# Antibody Fv variants against a MoaD/ThiS family protein

The target was a MoaD/ThiS family protein from Sphingomonas chungangi.

Target sequence: MKSIPWNDMAVLLVEAPGGREIAAEGTLRQMVNRIAARPPSEWHRFAISLPDRRVAPFAYENDDVVVLVDAIRRGADQPR

Starting Fv, numbered sequentially along each chain: VH: EVQLVESGGGLVQPGKSLKLSCEASGFTFSSKDMHWVRQAPGRGLESVAYISNKSRSIKYADAVKGRFTVSRDNAKNLLFLQMNILKSEDTAMYYCARLSVTSGYWGQGTMVTVSS VL: DIQMTQSPSSLPASLGDRVTINCQASQDLLKALNWYQQKPGKAPKLLIYYANHLEDGVPSRFSGSGSGRDSSFTISSLESEDIGSYYCQQTFNRPVTFGPGTKLEIK

Backbone model:
């Protein structure tokens, strides 16, 4: 996975019966922490949009979400 | 190189069924959402079906709900579209596509003609 | 579903012209908007993704702009190989939806 922009503005999206909805906005770190707080069986319902970025990545979907949660649990999101 | 190859099109009578297949290569198929998009002759592009990478989310266009079923076999890199109760308005070129905010890969299409 | 409109539906233009095609969505797309070119008998080809990013291998005379509900696509100087149909596509929600298309014709 390329360098993860933990401090960039992000929009958390969730699948709902009426279509994809915005669940929260904040930093990427905050959005990933919100997903990580849910049971892993629910993670497939989430995606993250990064609309302010001028270079990739612009979104995280599907298996990307698992990679991000694993990274945050290992402390890879923290400055050293 | 990403490749998508559709098959299974042909001429069928109204009320009959047809199953389309799409073979994917050049990418990790099981990690990508997939789409069926159709185009009637001389007309624009219309989404038909969407299926997420693990088949946990599936969506259809209103015109085909209850008649068409999308499915996938991630072990074989195959995407399917089962088309039941075909109507003349289903006549179109059917494309297998991998679509996202940053990508748009399409097969060559397979033609389905529904006519008496 | 997100409704997409597109104008003009048909666009006759001369070589060298600056051409602009507009696309409107029924809701904010958060820049999840792509542009495709389609030649007769061929599959659509991605030109612009995420509202304003040029796909690799696409000539720099093509560009996109916009945010929110309104987007535009521009060819800075029309060339003969640009004949075809152009579609905007939202990628915010599923199923994805397309604009009705713009047929670009060279006089």
């Amino acid at each position: 996975m390329k360098s993860i922009p933990w401090n960039d503005m992000a929009v958390l999206l969730v699948e709902a019966p009426g279509g994809r909805e915005i669940a929260a906005e904040g930093t990427l770190r905050q959005m990933v922490n919100r997903i990580a707080a849910r049971p892993p069986s629910e993670w497939h319902r989430f995606a993250i949009s990064l609309p302010d970025r001028r270079v990739a990545p612009f979104a995280y979907e599907n298996d990307d979400v698992v990679v991000l949660v694993d990274a945050i649990r290992r402390g890879a999101d923290q400055p050293r | 190189e990403v490749q998508l190859v559709e098959s299974g099109g042909g001429l069928v009578q109204p009320g009959k069924s047809l199953k389309l297949s799409c073979e994917a290569s050049g990418f990790t198929f099981s990690s990508k959402d997939m789409h069926w998009v159709r185009q009637a002759p001389g007309r624009g592009l219309e989404s038909v079906a969407y299926i997420s990478n693990k088949s946990r989310s599936i969506k259809y266009a209103d015109a085909v709900k209850g008649r068409f079923t999308v499915s996938r076999d991630n072990a074989k890199n195959l995407l399917f579209l089962q088309m039941n109760i075909l109507k003349s308005e289903d006549t179109a070129m059917y494309y297998c596509a991998r679509l996202s905010v940053t990508s748009g890969y399409w097969g060559q299409g397979t033609m389905v003609t529904v006519s008496s | 579903d997100i409704q997409m409109t597109q104008s003009p539906s048909s666009l006759p233009a001369s070589l060298g012209d600056r051409v602009t095609i507009n696309c409107q969505a029924s809701q904010d797309l958060l820049k999840a908007l792509n542009w495709y070119q389609q030649k007769p008998g061929k599959a659509p080809k991605l030109l612009i993704y995420y509202a304003n990013h040029l796909e690799d291998g696409v000539p720099s005379r093509f560009s996109g702009s916009g945010s929110g509900r309104d987007s535009s696509f521009t060819i800075s100087s029309l060339e003969s190989e640009d004949i075809g149909s152009y579609y905007c596509q939202q990628t915010f929600n599923r199923p994805v939806t397309f604009g009705p298309g713009t047929k670009l014709e060279i006089k």

All structures, and all judgments of whether binding rose, fell or held steady, came from computation rather than measurement.

## CDR-H2 and the light-chain loops

The first candidate combined VH S31->G, N53->K and R56->N with VL Y50->W. In the starting design, VH S31 grazed target N62 and D63, VH N53 rested on N62, and VH R56 hydrogen-bonded to H44. VL Y50 lay against target P51 and F58 and hydrogen-bonded to the L50 backbone. Predicted binding was greatly reduced. No reliable binding geometry emerged, so the loss could not be traced to any one mutation.

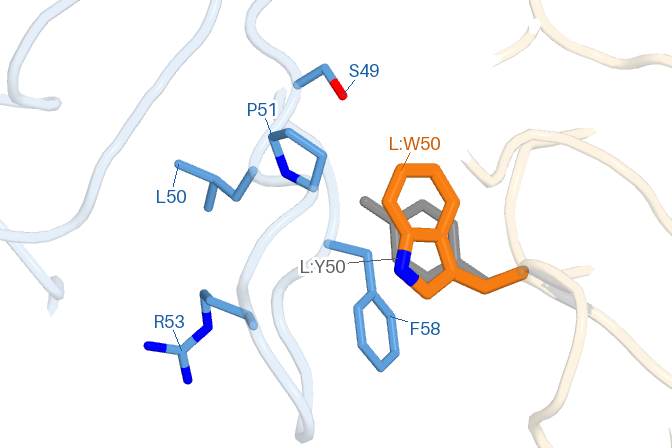
VL Y50->W is superimposed on the parent pose near target L50, P51 and F58, with the old side chain gray, the new one orange and target residues blue. In every panel, a dashed line is a polar contact in that particular model; the description keeps to bonds found in a majority of the models.

VH S31->N, D33->S, N53->M and R56->K altered the same heavy-chain patch, including D33, which hydrogen-bonded to target N62 and lay near the like-charged E61. This candidate ranked far worse. It too could not be placed reliably, perhaps because several polar contacts with target N62 and H44 were disturbed together.

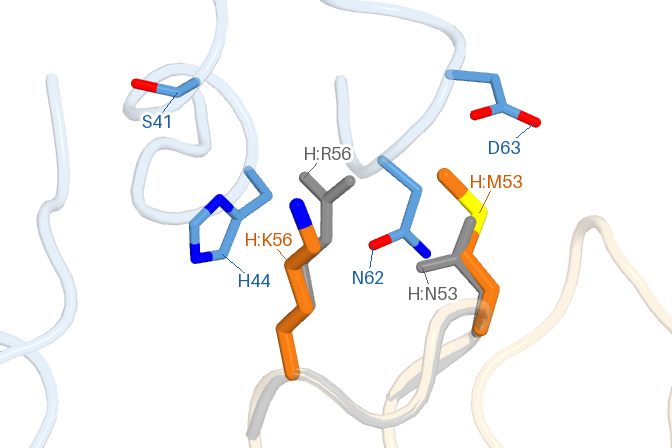
VH N53->M and R56->K are superimposed on the parent pose near target H44, N62 and D63.

Next, VH V101->A was joined by VL L30->I, R94->K and V96->G. VH V101 brushed target A59, VL L30 contacted V11 and I22, and VL R94 formed salt bridges to E15 and E61 while sitting near R20. VL V96 had no consistent partner. The set was predicted to impair binding. VL I30 additionally reached target P51, but VL K94 kept only the E61 bridge, and VH N53 left N62. Lysine may have been less able than arginine's broad guanidinium group to engage both glutamates.

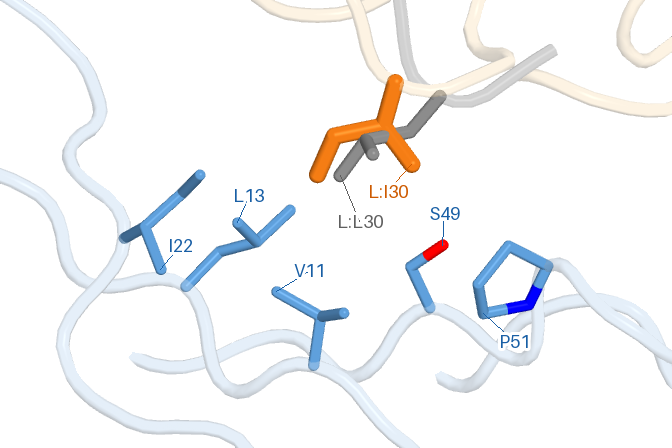
VL L30->I is shown with target V11, I22 and P51.

VL Y50->K alone replaced the tyrosine that contacted target P51, F58 and the L50 backbone. It scored below the parent sequence. The lysine still touched target F58 and hydrogen-bonded to the P51 backbone, but lost the L50 bond and the packing on P51. A flexible chain probably covered the proline and phenylalanine less well than a flat ring.

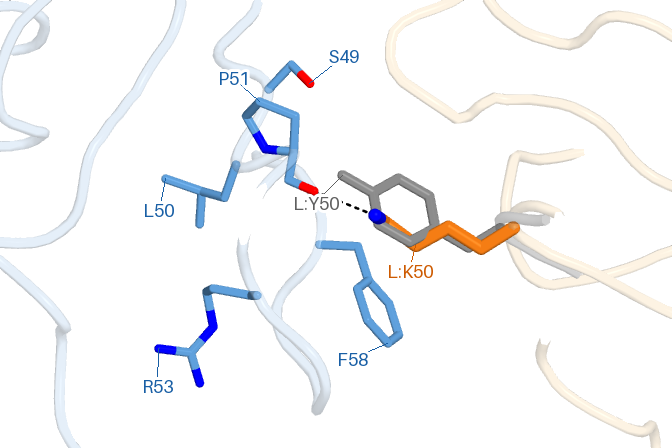
VL Y50->K is shown with target L50, P51 and F58.

VH N53->D, at the residue resting on target N62, was paired with VL A32->L, at a position without a lasting contact. Predicted binding improved, and both mutations entered the parent sequence. VH D53 stayed on target N62, despite the nearby negative charge of D63, and VL L32 lightly touched L13 and S49. VH V101 now packed against target A59 and VL K31 against P51, while VH D33 was no longer near E61. A closer overall fit may have helped, though the two mutations were not separated.

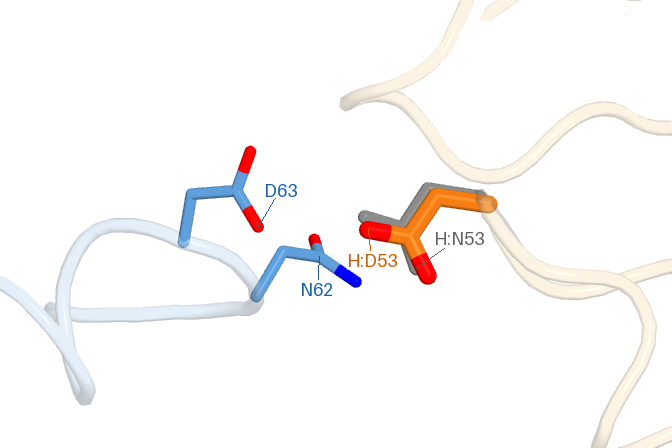
VH N53->D is shown with target N62 and D63.

## CDR-H3, CDR-L3 and neighboring loops

VH S57->G, S100->K and T102->S were tested with VL R94->T. The two VH serines grazed target E15 and E61, respectively, VH T102 lay on F58, and VL R94 was then near R20 without a salt bridge. The combination was expected to reduce affinity sharply. VH K100 formed a salt bridge to target D64, but VH S102 lost F58, VL K31 lost P51 and VL H53 lost R54. The new charge pair apparently could not offset the thinner packing.

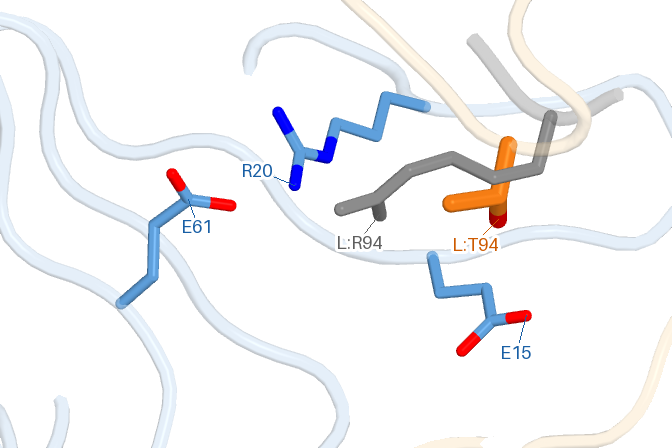
VL R94->T is shown with target E15, R20 and E61.

Another candidate carried VH S57->T and V101->G with VL L30->I and H53->F. Beforehand, VH S57 skimmed target E15, VH V101 contacted A59 and E61, VL L30 contacted V11 and I22, and VL H53 lay against R54 and F58. It ranked better and became the parent sequence. VH T57 packed on target E15, and the VH S31 backbone gained a hydrogen bond to N62. VL F53 kept both partners, VL I30 kept only target V11, and VH G101 made no stable contact. The added contacts may have outweighed the losses, but no mutation could be credited individually.

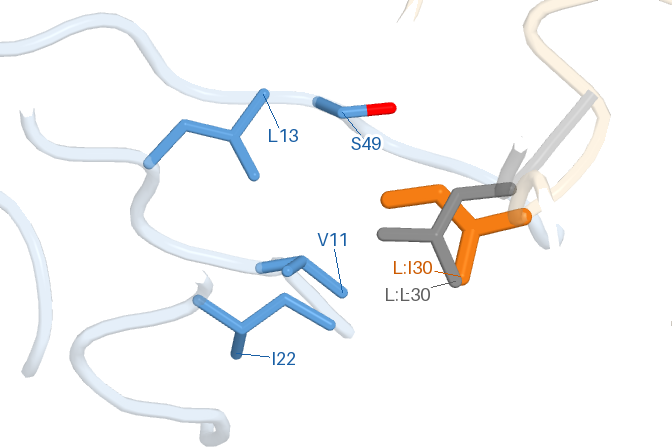
VL L30->I is shown with target V11, L13 and I22.

VL T91->G removed a side chain that only brushed target R20. This single mutation was expected to enhance affinity and was carried forward. The neighboring VL F92 gained contact with target E21, although VH T57, VH T102 and VL N93 lost packing on E15, F58 and R20, respectively. Glycine may have given the loop room or flexibility to seat VL F92 better along the target strand.

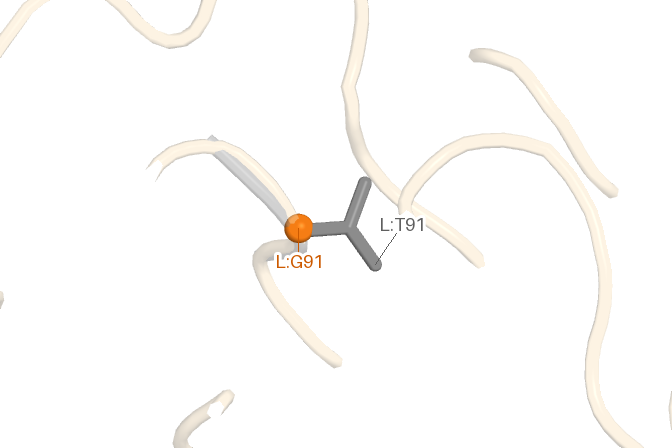
VL T91->G is shown, with no target residue near enough to be drawn.

VL N93->K changed a residue that hydrogen-bonded to the backbone of target R20. Predicted binding was essentially unchanged, and the asparagine was retained. Lysine preserved that bond, while VL F92 lost its own backbone bond to target R20. Position 93 thus seemed to tolerate another polar side chain.

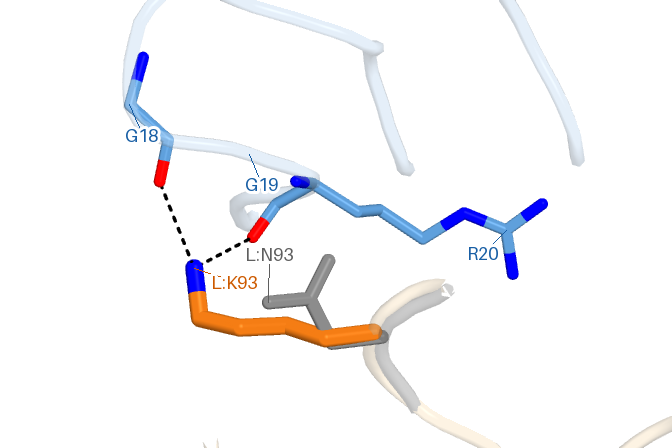
VL N93->K is shown with target G18, G19 and R20.

## CDR-L2, CDR-H2 and the surrounding contacts

VL I30->Y, Y50->L, F53->K and G91->L were introduced together. VL I30 touched target V11, VL F53 contacted R54 and F58, and VL G91 grazed R20. VL Y50 now hydrogen-bonded to target S49 and the L50 backbone and packed on L50, P51 and F58. The candidate scored far below the parent sequence. VL L50 kept only target F58, and VL K31 lost its hold on P51. New hydrogen bonds, from VL K53 to the target R53 backbone and from the VL L91 backbone to R20, evidently did not compensate. Losing the tyrosine was a plausible contributor.

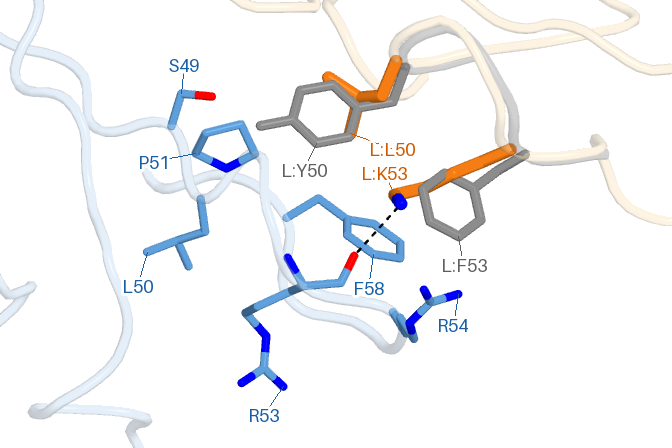
VL Y50->L and F53->K are shown with target S49, L50, P51, R54 and F58.

VH D53->Y exchanged the aspartate lying against target N62 and near D63. Predicted binding was reduced. The tyrosine contacted target H44 and N62, and VH R56 gained hydrogen bonds to H44 and the S41 backbone, but the salt bridge from VH K54 to target D63 disappeared. The bulky ring may have shifted the loop at the expense of that charge pair.

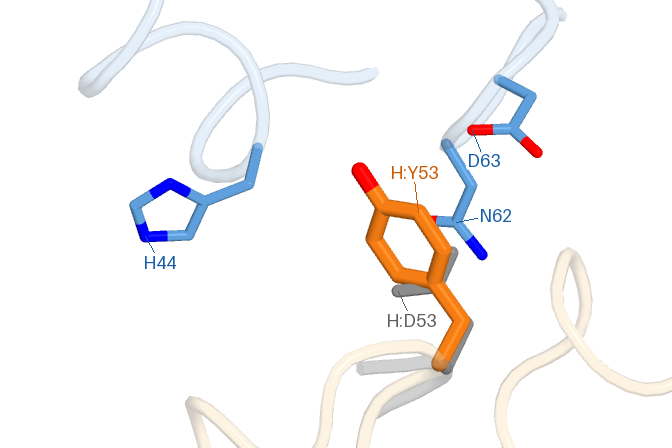
VH D53->Y is shown with target H44, N62 and D63.

VL F53->A removed the ring lying against target R54 and F58. It ranked about level with the parent sequence, which kept phenylalanine. Alanine still touched target F58 but not R54, suggesting that the ring and its R54 contact contributed little.

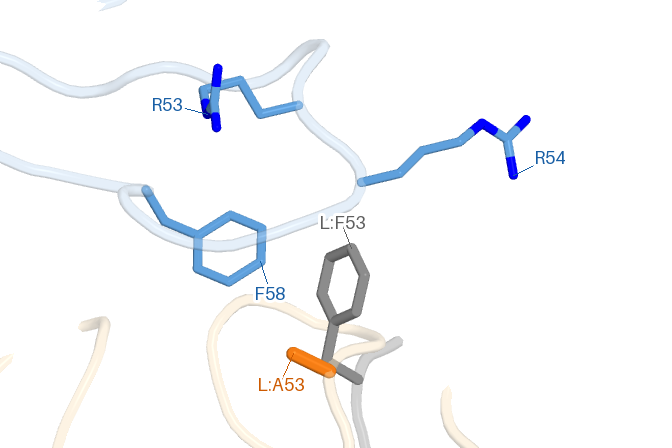
VL F53->A is shown with target R53, R54 and F58.

VH D53->L was combined with VL F53->L, F92->L and R94->S. VH D53 contacted target N62, and VL F53 contacted R54 and F58. VL F92 spanned target L13, R20, E21 and I22, while VL R94 packed on R20 and formed a salt bridge to E15. These mutations were predicted to impair binding severely. No dependable complex was obtained. Since VL 53 had tolerated alanine, the CDR-L3 mutations or VH L53 were likelier causes.

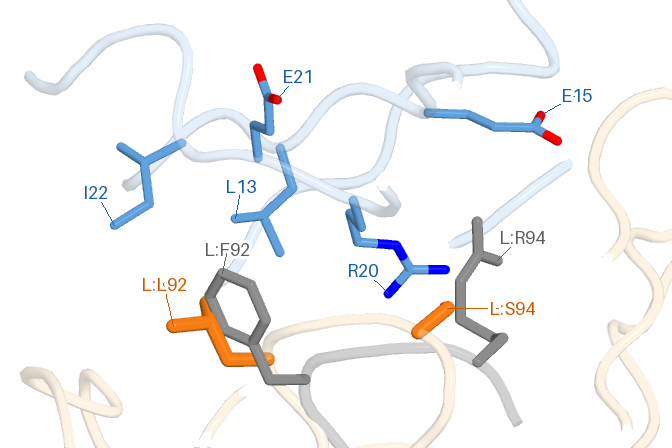
VL F92->L and R94->S are shown with target L13, E15, R20, E21 and I22.

VH S31->G, R56->V and S100->N accompanied VL Y50->L. VH S31 contacted target N62 and D63, VH R56 lay on H44, VH S100 grazed E61, and VL Y50 engaged S49, L50, P51 and F58. Expected affinity fell steeply. VH G31 kept the backbone bond to target N62 but lost D63, VH V56 stayed on H44, and VH N100 gained a hydrogen bond to E61. VL L50 again retained only target F58, and VL K31 lost its packing on P51. The recurring pattern pointed to the tyrosine's ring and hydroxyl, without isolating them.

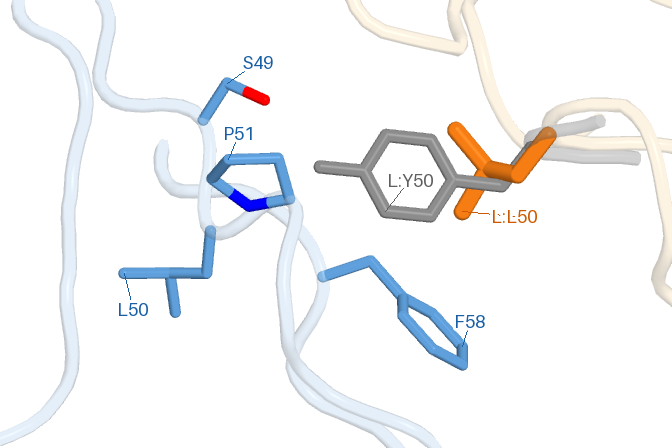
VL Y50->L is shown with target S49, L50, P51 and F58.

VH D53->H and VL N93->Y placed rings at residues that contacted target N62 and the R20 backbone, respectively. The pair ranked far worse. Its placement on the target was too uncertain for contacts to explain the result, although VH 53 had already fared poorly with a ring.

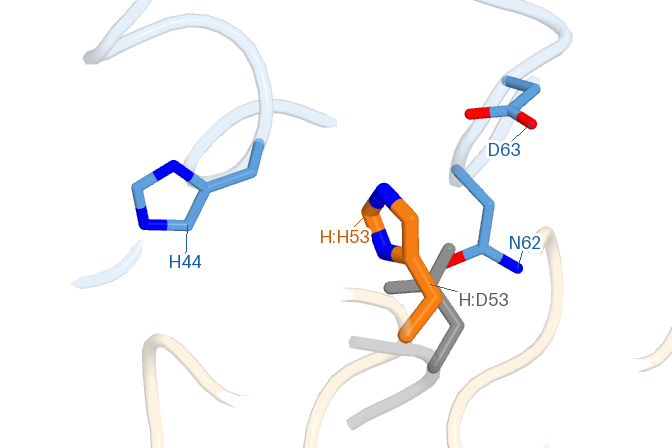
VH D53->H is shown with target H44, N62 and D63.

VL Y50->E and F53->M replaced the two aromatics on target F58, which between them also reached S49, L50, P51 and R54. Predicted binding was much reduced. The Fv adopted a different pose, with VL E50 against target P17 and hydrogen-bonded to the G18 backbone, and VL M53 without a steady partner. A carboxylate was probably ill suited to the largely nonpolar patch that tyrosine had covered.

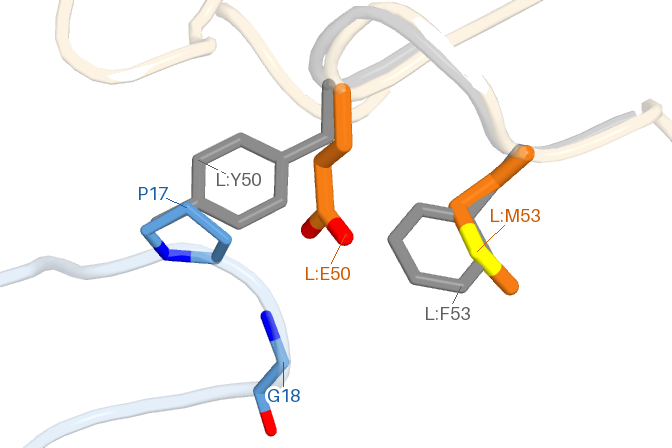
VL Y50->E and F53->M are shown near target P17 and G18, with the parent superimposed on the new pose.

## The interface as a whole

The best design carried VH N53->D, S57->T and V101->G with VL L30->I, A32->L, H53->F and T91->G. It ranked far better than the starting Fv, and its interface was modelled with confidence.

Its sequence was: VH: EVQLVESGGGLVQPGKSLKLSCEASGFTFSSKDMHWVRQAPGRGLESVAYISDKSRTIKYADAVKGRFTVSRDNAKNLLFLQMNILKSEDTAMYYCARLSGTSGYWGQGTMVTVSS VL: DIQMTQSPSSLPASLGDRVTINCQASQDLIKLLNWYQQKPGKAPKLLIYYANFLEDGVPSRFSGSGSGRDSSFTISSLESEDIGSYYCQQGFNRPVTFGPGTKLEIK

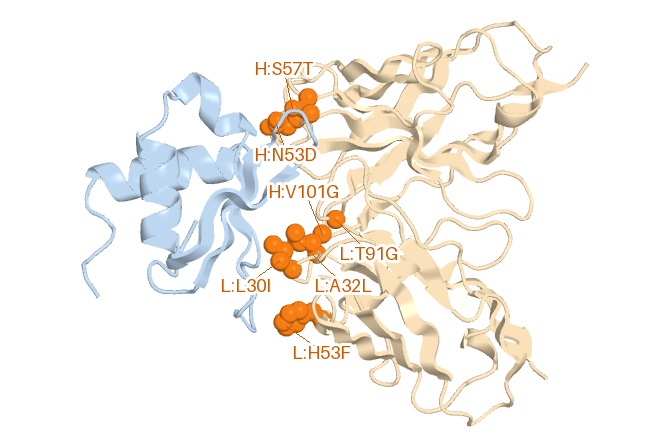
The final complex is shown with the target pale blue, the Fv pale orange and the side chains that differ from the start as orange spheres.

The predictions favored tyrosine at VL 50, covering target P51 and F58 and hydrogen-bonding to S49 and the L50 backbone. Every candidate that replaced it ranked worse, though only lysine was tested alone. In CDR-L3 they favored glycine at VL 91, beside a phenylalanine at 92 spanning target L13 and R20 to I22 and an arginine at 94 paired with E15. The latter two were changed only in combinations, so their individual importance remained uncertain.

On the heavy chain, the favored arrangement placed small polar residues at VH 31, 33 and 53 around target N62, with VH K54 paired to D63, K59 paired to E15 and R56 against H44. VL 53 tolerated alanine and VL 93 tolerated lysine. The predictions argued against bulky residues at VH 53, against charged or aliphatic residues at VL 50, and against trading established packing for an isolated new hydrogen bond or salt bridge.